The target was thymidylate kinase from Vibrio, the enzyme that phosphorylates dTMP to dTDP. The site lay where its two termini met neighbouring helices, strands and loops.

Target sequence: MFIVIEGVDGAGKSEQISRVCSYFASLGFDVEITREPGGTPAAEAIRSVLLDDSFEEVIHSETEMLLFLASRNQHYKNKIKENLQKGKFVVCDRFEPSTYVYQCMNDNSLFSSYNALKKAIGFKCEPDLTFVLDIPYETYEERMISRGKRNRLDPNGKEDFDKIRNRYKEYCWLNPHAICIDGVGTMDEVFERIKNHLDNESRL

Starting nanobody (VHH) sequence: QLQLVESGGGLVQAGGSMRLSCAASRNIRKYLMGWHRQAPGKQRELVAKILFDSTAYADSVKGRFTISRDNTKNTVYLQMNSLKVEDTAVYYCAAQRLSDSVTYWGQGTQVTVSS

Predicted structure:
């Protein structure tokens, strides 16, 4: 089973990934934890380019989208697909919703191009469940105060944050297998919301 | 409530193959489904389990047995290859509901492996 955990940095993805993995491990299953961009040696090299802010040039949104797709294709074929074929759970920190939100925010035609490229390269991957952790700006600010340096993909102020947050909510509205989870509260309270979806028929 | 009916058991020679089926009375998609076995004079042991499309096996059967499910038929299968005399047991289908951990058991089917 392929599960994706999504949301802004500070939404609690790492904590929820750990809890989801512990839940299935307690049921006696093997679980593979991974992340995007990255997850394999070549995909991690692509991640290094995507997150490097030392370049003295503009990185165009279509260039980012192409690099994310390249990283994702390597990651899927060499790690995710293989672990799924072994009968494992795979839990991934970010996937295609992040590309919809961050790279394609201001250009829906760019996401149409992304989907056309997926089809052209024969990339066929749909997660069984996606959990989008939703937090308000105030919670984001509070949690991010302790993190220090921000990366170039982090929001600048409340207005930019709210655009990202709304783009994630739109993804959930458009995609029935993507579940928007209230990320406010303790990490155990948030996990109980996720667990309720895992235990019930919410994805029918 | 949930009813489980096993079939496909019988007599087989060592090195042979057999496929067990477990028909459920309703949708099993969100149940932890499993096969257990009980040899004469031994405790019931887990053989294999499946949750969604993820699987786990006992070390004694790993690489020889395959659990699978068909949600359209509400059926779980156990493909048993390279059978050994030690695999002789009554095989039980089990279903555990995740929401409350309630377990349902089938009546069992006998598998006998002769040398």
């Amino acid at each position: 089973m392929f599960i994706v955990i999504e949301g802004v940095d500070g939404a609690g993805k790492s904590e929820q990934i750990s809890r989801v993995c512990s839940y299935f491990a307690s049921l006696g299953f093997d679980v593979e934890i991974t992340r995007e961009p990255g997850g394999t040696p070549a995909a991690e090299a692509i991640r290094s380019v995507l997150l490097d802010d030392s370049f003295e040039e503009v990185i165009h949104s279509e260039t980012e989208m192409l690099l994310f797709l390249a990283s994702r294709n390597q990651h899927y074929k060499n790690k995710i697909k293989e672990n799924l074929q072994k009968g494992k759970f795979v839990v991934c920190d970010r996937f295609e919703p992040s590309t919809y939100v961050y790279q394609c925010m201001n250009d829906n035609s760019l996401f149409s191009s992304y989907n056309a490229l997926k089809k052209a390269i024969g990339f066929k991957c749909e997660p069984d469940l996606t959990f989008v952790l939703d937090i308000p700006y105030e919670t984001y600010e509070e949690r991010m105060i302790s993190r220090g340096k921000r990366n170039r993909l982090d929001p600048n102020g409340k207005e930019d944050f709210d655009k990202i947050r709304n783009r994630y909510k739109e993804y959930c509205w458009l995609n029935p297998h993507a579940i928007c989870i209230d990320g406010v509260g303790t990490m155990d309270e948030v996990f109980e919301r996720i667990k309720n979806h895992l235990d019930n028929e919410s994805r029918l | 409530q949930l009813q489980l009916v096993e079939s496909g058991g019988g007599l087989v020679q060592a090195g042979g193959s057999m496929r067990l089926s477990c028909a459920a009375s309703r949708n099993i998609r969100k149940y932890l489904m499993g096969w257990h076995r009980q040899a004469p004079g031994k405790q019931r042991e887990l053989v294999a389990k499946i949750l969604f499309d993820s699987t786990a096996y006992a070390d004694s059967v790993k690489g020889r047995f395959t659990i699978s499910r068909d949600n359209t038929k509400n059926t779980v299968y156990l493909q048993m290859n390279s059978l050994k005399v030690e695999d002789t047991a009554v095989y039980y289908c089990a279903a555990q509901r995740l929401s409350d951990s309630v377990t349902y058991w089938g009546q069992g089917t006998q598998v006998t492996v002769s040398s």

All structures and outcomes were computed, so each verdict reflects a prediction rather than a measurement. Numbering is sequential along each chain, not by an antibody scheme. Every substitution was made in the nanobody, and each variant was built on and compared with the best design so far, the reference.

## Variant 1

The substitution p.Leu51Gly was predicted to be severely damaging. Leu51, in CDR2, had rested against the target's Phe24, Phe29 and Phe89, and with glycine the nanobody could not be placed reliably. Removing the side chain probably left this aromatic cluster without an important hydrophobic partner.

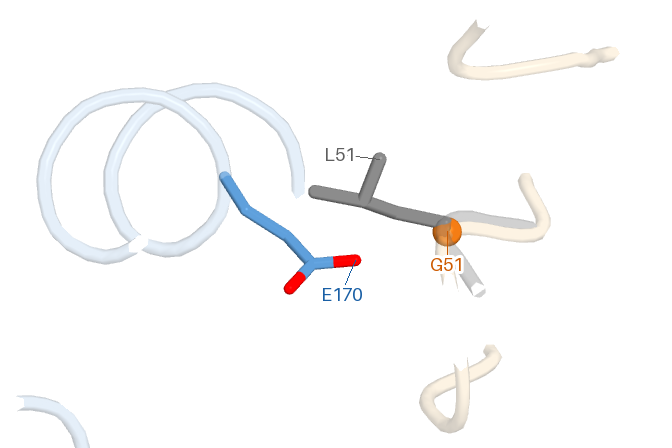
The site of p.Leu51Gly near target Glu170, with the old binder superposed on the new pose (old side chain gray, new orange, target residues blue). Each close-up shows one of several predicted models, with close polar atoms joined by dashes; the text goes by what most predictions agree on, which may be fewer bonds.

## Variant 2

With p.Lys49Tyr + p.Ser54Leu + p.Thr55Tyr, the design ranked far lower. These CDR2 residues had hydrogen-bonded to the target backbone: Lys49 at Leu27, Ser54 at Met1 and Lys88, and Thr55 at Gly87. No dependable pose emerged, perhaps because bulkier side chains crowded a closely fitted surface.

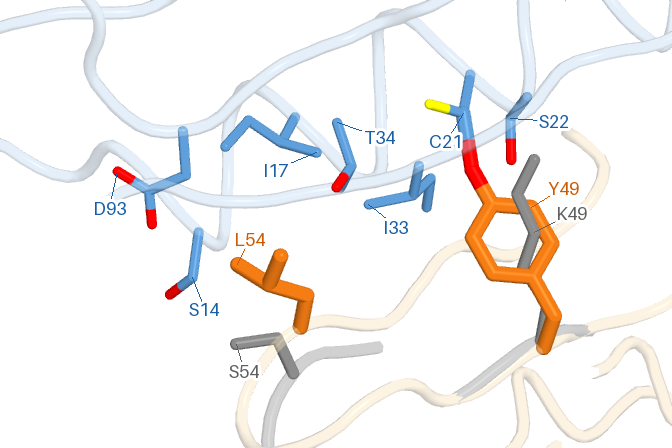
Superposed binders at p.Lys49Tyr + p.Ser54Leu, with target Ile17, Cys21 and Ile33.

## Variant 3

The pair p.Lys30Phe + p.Leu98Asp was expected to reduce affinity sharply. Lys30 in CDR1 had formed a salt bridge with target Glu201, while Leu98 in CDR3 lay against target Asp199. The new placement was uncertain. Losing a positive charge and adding a negative one plausibly suited this acidic stretch poorly.

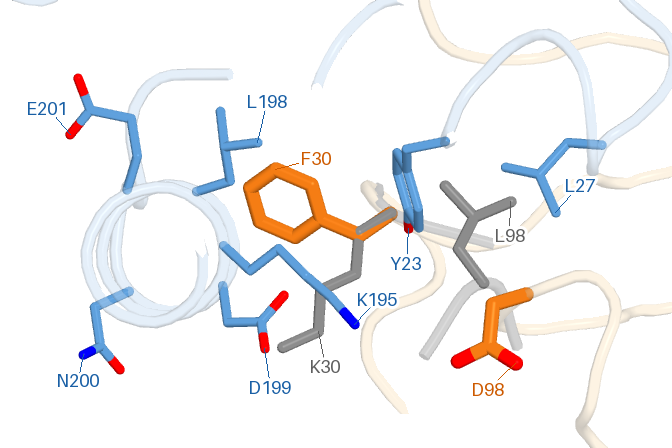
Superposed binders at p.Lys30Phe + p.Leu98Asp, with target Tyr23, Asp199 and Glu201.

## Variant 4

After p.Leu32Met + p.Phe52Tyr, the modelled interaction became much weaker. Met32 in CDR1 preserved the contact with target Phe29, but Tyr52 in CDR2 lost target Phe89 while keeping Met1. Binder Lys49 and Asp53 also lost packing against target Gly28 and Met1, respectively. The added hydroxyl may have fitted badly in nonpolar surroundings, although neither substitution was tested alone.

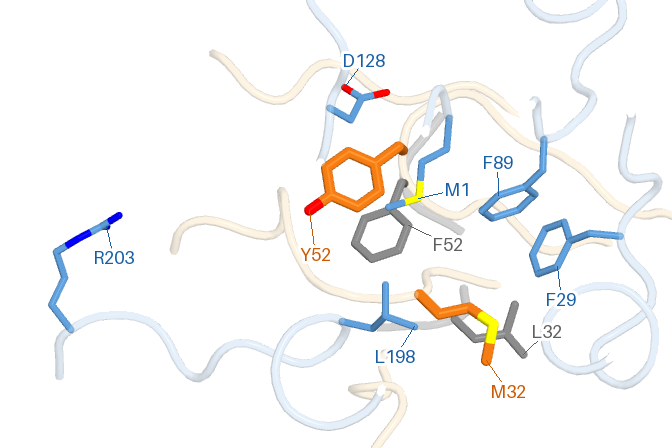
The substitutions p.Leu32Met + p.Phe52Tyr, with target Met1, Phe29 and Phe89.

## Variant 5

Combining p.Phe52Tyr + p.Asp53Glu ranked far below the reference. Binder Phe52 had touched target Met1 and Phe89, and Asp53 had bonded to the Met1 backbone, close to the target's Asp128. The complex could not be modelled confidently. Tyrosine was again a suspect, but the longer acid might also have increased charge repulsion.

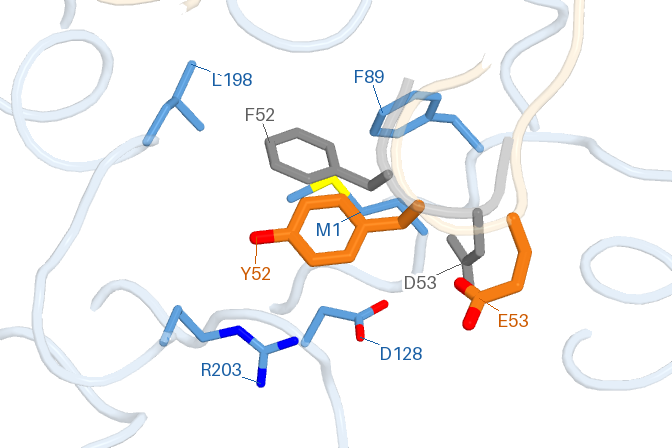
The substitutions p.Phe52Tyr + p.Asp53Glu, with target Met1, Phe89 and Asp128.

## Variant 6

The pair p.Leu51Ile + p.Leu98Met was predicted to be highly damaging. Leu51 had met the target's aromatic cluster and Leu98 its Asp199, and no reliable arrangement replaced these contacts. Both substitutions preserved hydrophobicity, which suggested that shape mattered, possibly through isoleucine's branching next to the backbone.

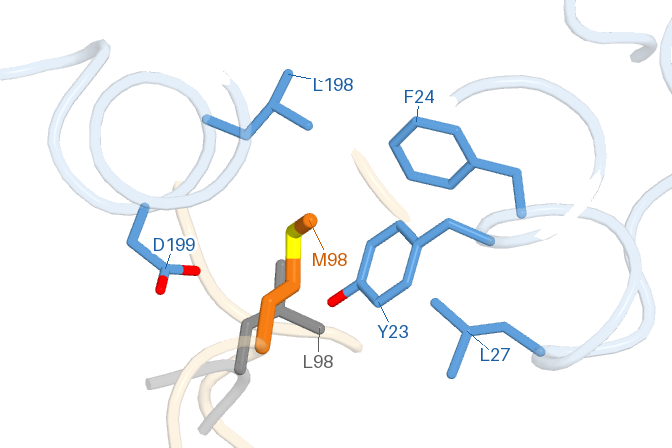
The substitution p.Leu98Met, with target Tyr23, Leu27 and Asp199.

## Variant 7

Introducing p.Lys30His + p.Leu32Tyr + p.Lys49Tyr greatly weakened the modelled interaction. Binder Leu32 and Lys49 had both contacted target Phe29, and Lys30 had paired with target Glu201. The nanobody's position became uncertain. Crowding around Phe29 or loss of the salt bridge could have contributed.

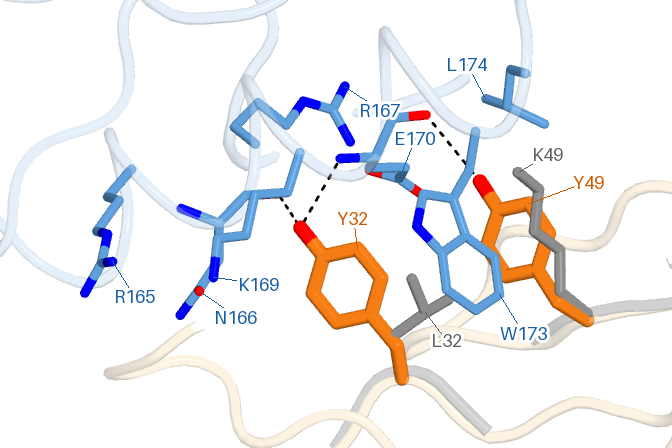
Superposed binders at p.Leu32Tyr + p.Lys49Tyr, with target Glu170, Trp173 and Leu174.

## Variant 8

The substitution p.Phe52Trp was expected to enhance affinity, and this variant became the reference. Trp52 retained target Met1 and Phe89 and also reached Phe24, Leu198, Glu201 and Leu204. The larger ring apparently filled space between the aromatic cluster and the C-terminal segment. Binder Lys30 gained contact with target Asn200, and framework Asn71 bonded to the target's Leu204 backbone, although binder Asp53 lost its packing against Met1.

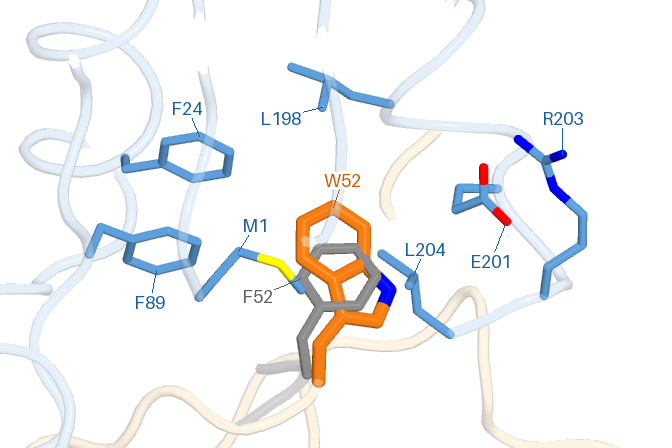
The substitution p.Phe52Trp, with target Met1, Phe24, Phe89, Leu198 and Leu204.

## Variant 9

With p.Leu32Ile + p.Ser54Ala, the design ranked higher, and both substitutions were carried forward. Ile32 contacted target Leu27 and Phe29, as leucine had in the reference. Ala54 gave up serine's hydrogen bonds but stayed against target Phe29 and Phe89, and binder Asp53 regained packing with target Met1. A small nonpolar residue may have suited those rings better, though its contribution was not isolated.

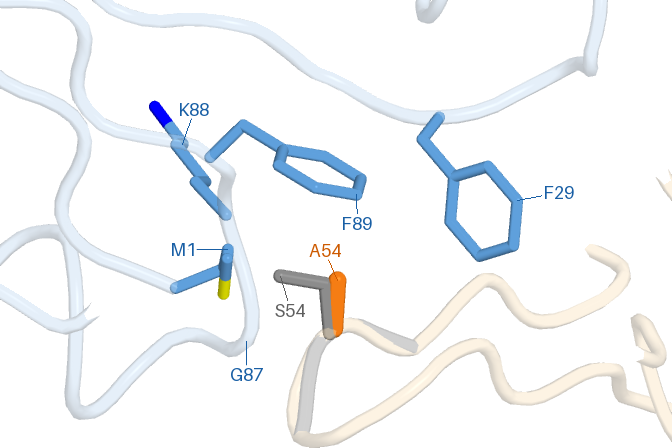
The substitution p.Ser54Ala, with target Met1, Phe29, Lys88 and Phe89.

## Variant 10

The substitution p.Lys30Arg was predicted to be tolerated, without benefit, and was not retained. Lys30 by then contacted only target Asn200. Arginine kept that contact and added a hydrogen bond to its backbone, a gain that did not register in the ranking.

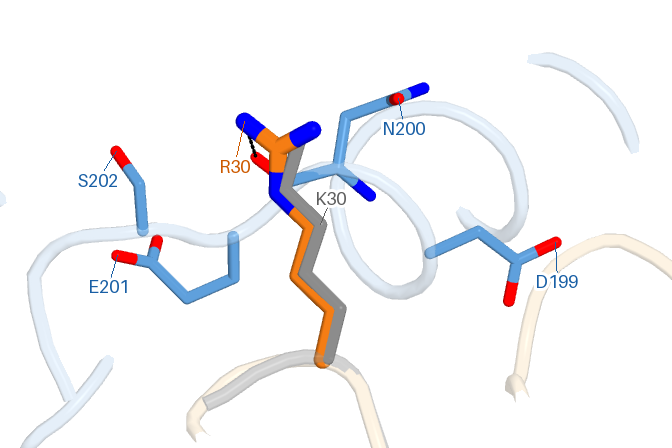
The substitution p.Lys30Arg, with target Asn200 and Glu201.

## Variant 11

After p.Thr55Asn, the modelled interaction was essentially unchanged, and the reference stood. Both residues formed the same backbone-to-backbone hydrogen bond with target Gly87, which presumably depended little on the side chain.

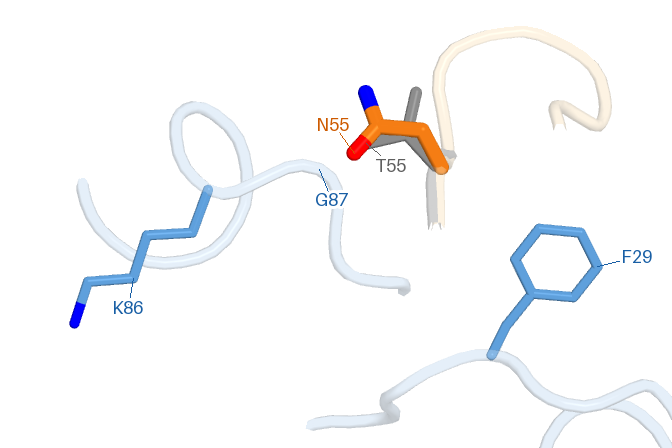
The substitution p.Thr55Asn, with target Lys86 and Gly87.

## Variant 12

The combination p.Lys30Ser + p.Asp53Thr + p.Ser99Gly was predicted to be advantageous and became the reference. Ser30 exchanged contact with target Asn200 for a hydrogen bond to the Glu201 backbone. Thr53 kept the bond to target Met1, without the packing, and removed a negative charge near target Asp128. In CDR3, Gly99 only grazed the target, like serine before it, while Leu98 gained contact with target Tyr23. Relief of repulsion was a plausible cause, but the gain belonged to the set.

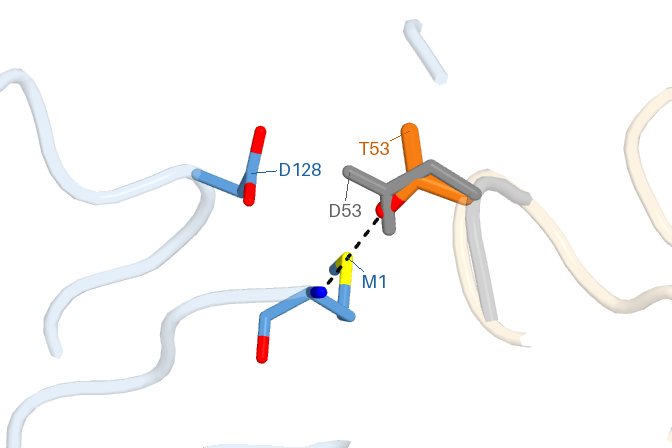
The substitution p.Asp53Thr, with target Met1 and Asp128.

## Variant 13

The pair p.Lys49Leu + p.Ile50Tyr was expected to reduce affinity greatly. Lys49 had bonded to the target's Leu27 backbone and lain along Gly28 and Phe29, whereas its CDR2 neighbour Ile50 only brushed Phe29. No trustworthy pose resulted. Leucine's side chain cannot donate that bond, and tyrosine may have disturbed the loop.

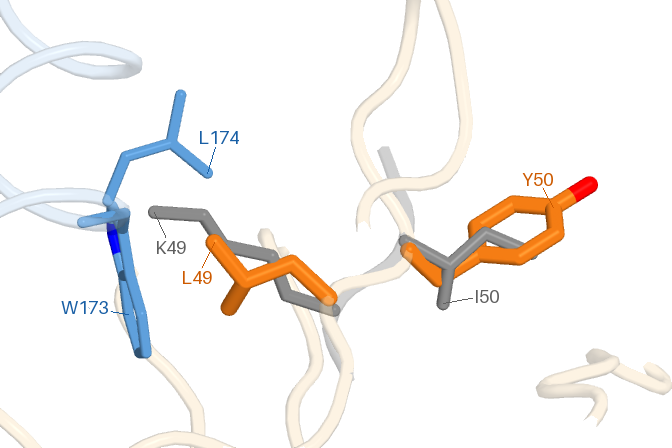
Superposed binders at p.Lys49Leu + p.Ile50Tyr, with target Trp173 and Leu174.

## Variant 14

With p.Trp52Phe + p.Thr53Ser + p.Val102Thr, the design ranked lower. Phe52 lost target Phe24 and Leu198, Ser53 kept the bond to target Met1, and CDR3 position 102 made no stable contact before or after. The smaller ring seemed the likeliest cause, and a new hydrogen bond from binder Arg97 to target Asn200 did not compensate.

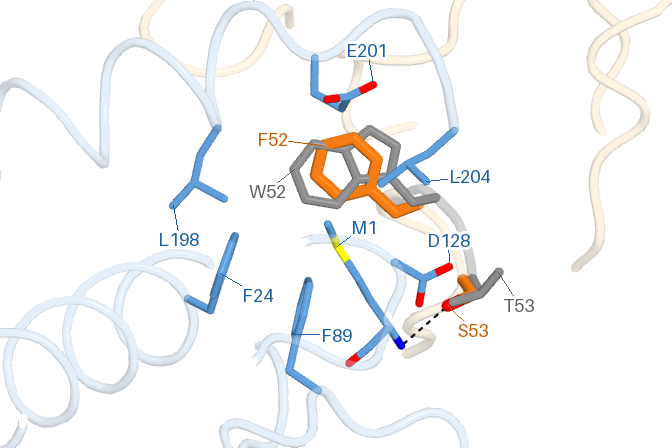
The substitutions p.Trp52Phe + p.Thr53Ser, with target Met1, Phe24, Phe89 and Leu198.

## Variant 15

Introducing p.Trp52Arg + p.Ala54Tyr made the modelled interaction far weaker. Both original residues had engaged the target's aromatic cluster, and the variant could not be positioned with confidence. Arginine probably brought charge into a hydrophobic space, while tyrosine may have been too large for alanine's place.

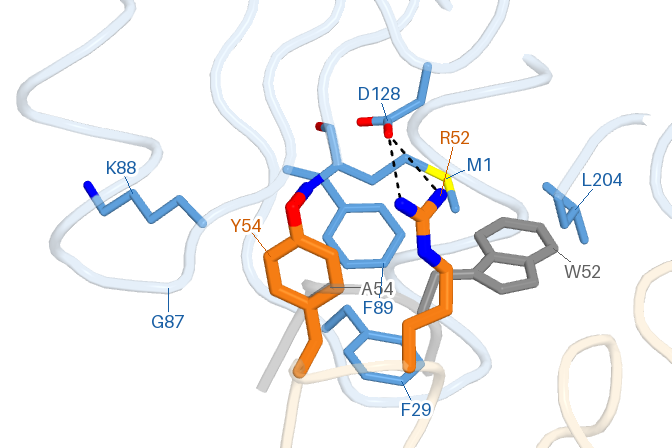
The substitutions p.Trp52Arg + p.Ala54Tyr, with target Met1, Phe29 and Phe89.

## Variant 16

On its own, p.Thr53Ser ranked about level with the reference and was not adopted. Serine maintained the hydrogen bond to the target's Met1 backbone, so threonine's methyl group appeared dispensable. This supported the inference that variant 14 had suffered mainly from losing tryptophan.

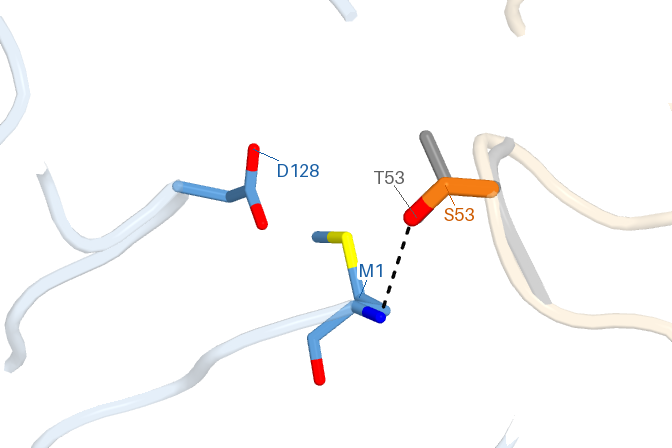
The substitution p.Thr53Ser, with target Met1 and Asp128.

## Variant 17

The substitution p.Thr55Arg was expected to leave affinity about the same, so the reference was kept. Arg55 preserved the main-chain bond with target Gly87 and added a hydrogen bond to the target's Gln85 backbone. The cost of ordering a long, flexible side chain may have offset that addition.

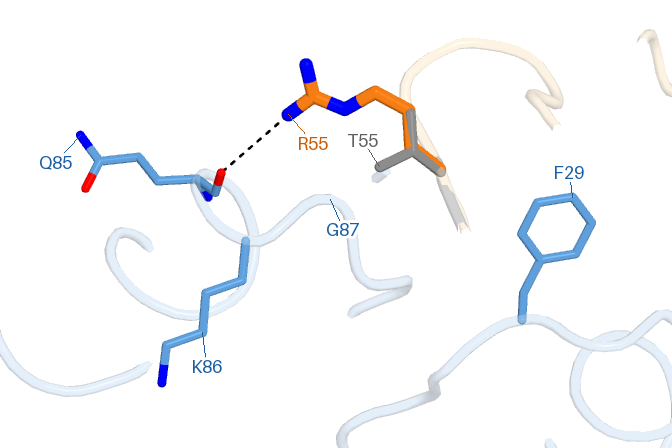
The substitution p.Thr55Arg, with target Gln85 and Gly87.

## Variant 18

The combination p.Arg29Leu + p.Trp52Pro + p.Leu98Lys was predicted to be strongly damaging. Arg29 in CDR1 had contacted target Leu204, Trp52 had spanned the hydrophobic patch, and Leu98 had met target Tyr23 and Asp199. No convincing complex was obtained. Replacing the large ring with backbone-constraining proline was a likely contributor, though not separable from the other substitutions.

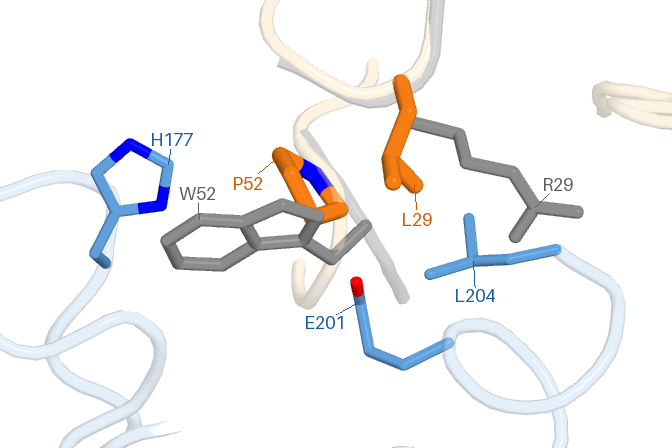
Superposed binders at p.Arg29Leu + p.Trp52Pro, with target His177, Glu201 and Leu204.

## Final design and target preferences

Variant 12 was the best design and ranked far above the start. It carried p.Lys30Ser + p.Leu32Ile + p.Phe52Trp + p.Asp53Thr + p.Ser54Ala + p.Ser99Gly.

Final sequence: QLQLVESGGGLVQAGGSMRLSCAASRNIRSYIMGWHRQAPGKQRELVAKILWTATAYADSVKGRFTISRDNTKNTVYLQMNSLKVEDTAVYYCAAQRLGDSVTYWGQGTQVTVSS

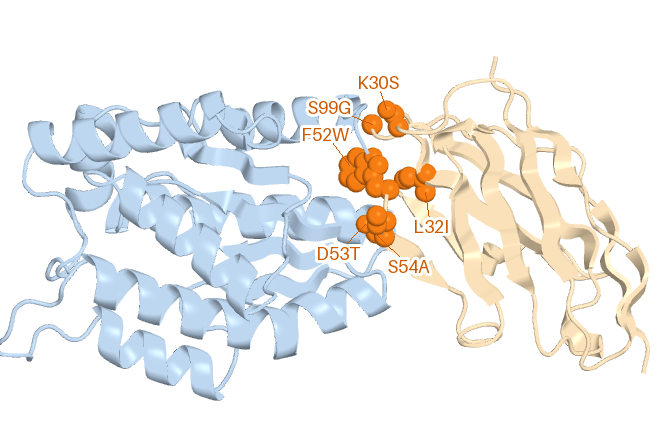
The whole final complex, with the target pale blue, the binder pale orange and side chains that differ from the start as orange spheres.

The predictions favored a binder whose CDR2 covered the target's Phe24, Phe29 and Phe89 with closely fitted nonpolar side chains. The clearest evidence was for leucine at binder position 51 and tryptophan at 52, which also reached the target's C-terminal segment. Combined substitutions supported an aliphatic residue at 32, a small residue at 54 and an uncharged hydrogen-bonding residue, threonine or serine, at 53 near target Asp128.

Binder Lys49 and Leu98 appeared worth keeping, although they were only ever replaced alongside other residues. Positions 30 and 55 accepted several polar side chains, and extra hydrogen bonds from arginine brought no predicted benefit there. The predictions disfavored removing the side chain at 51, as well as combinations that replaced Trp52, put tyrosine at 49 or 52, or added bulk at 54.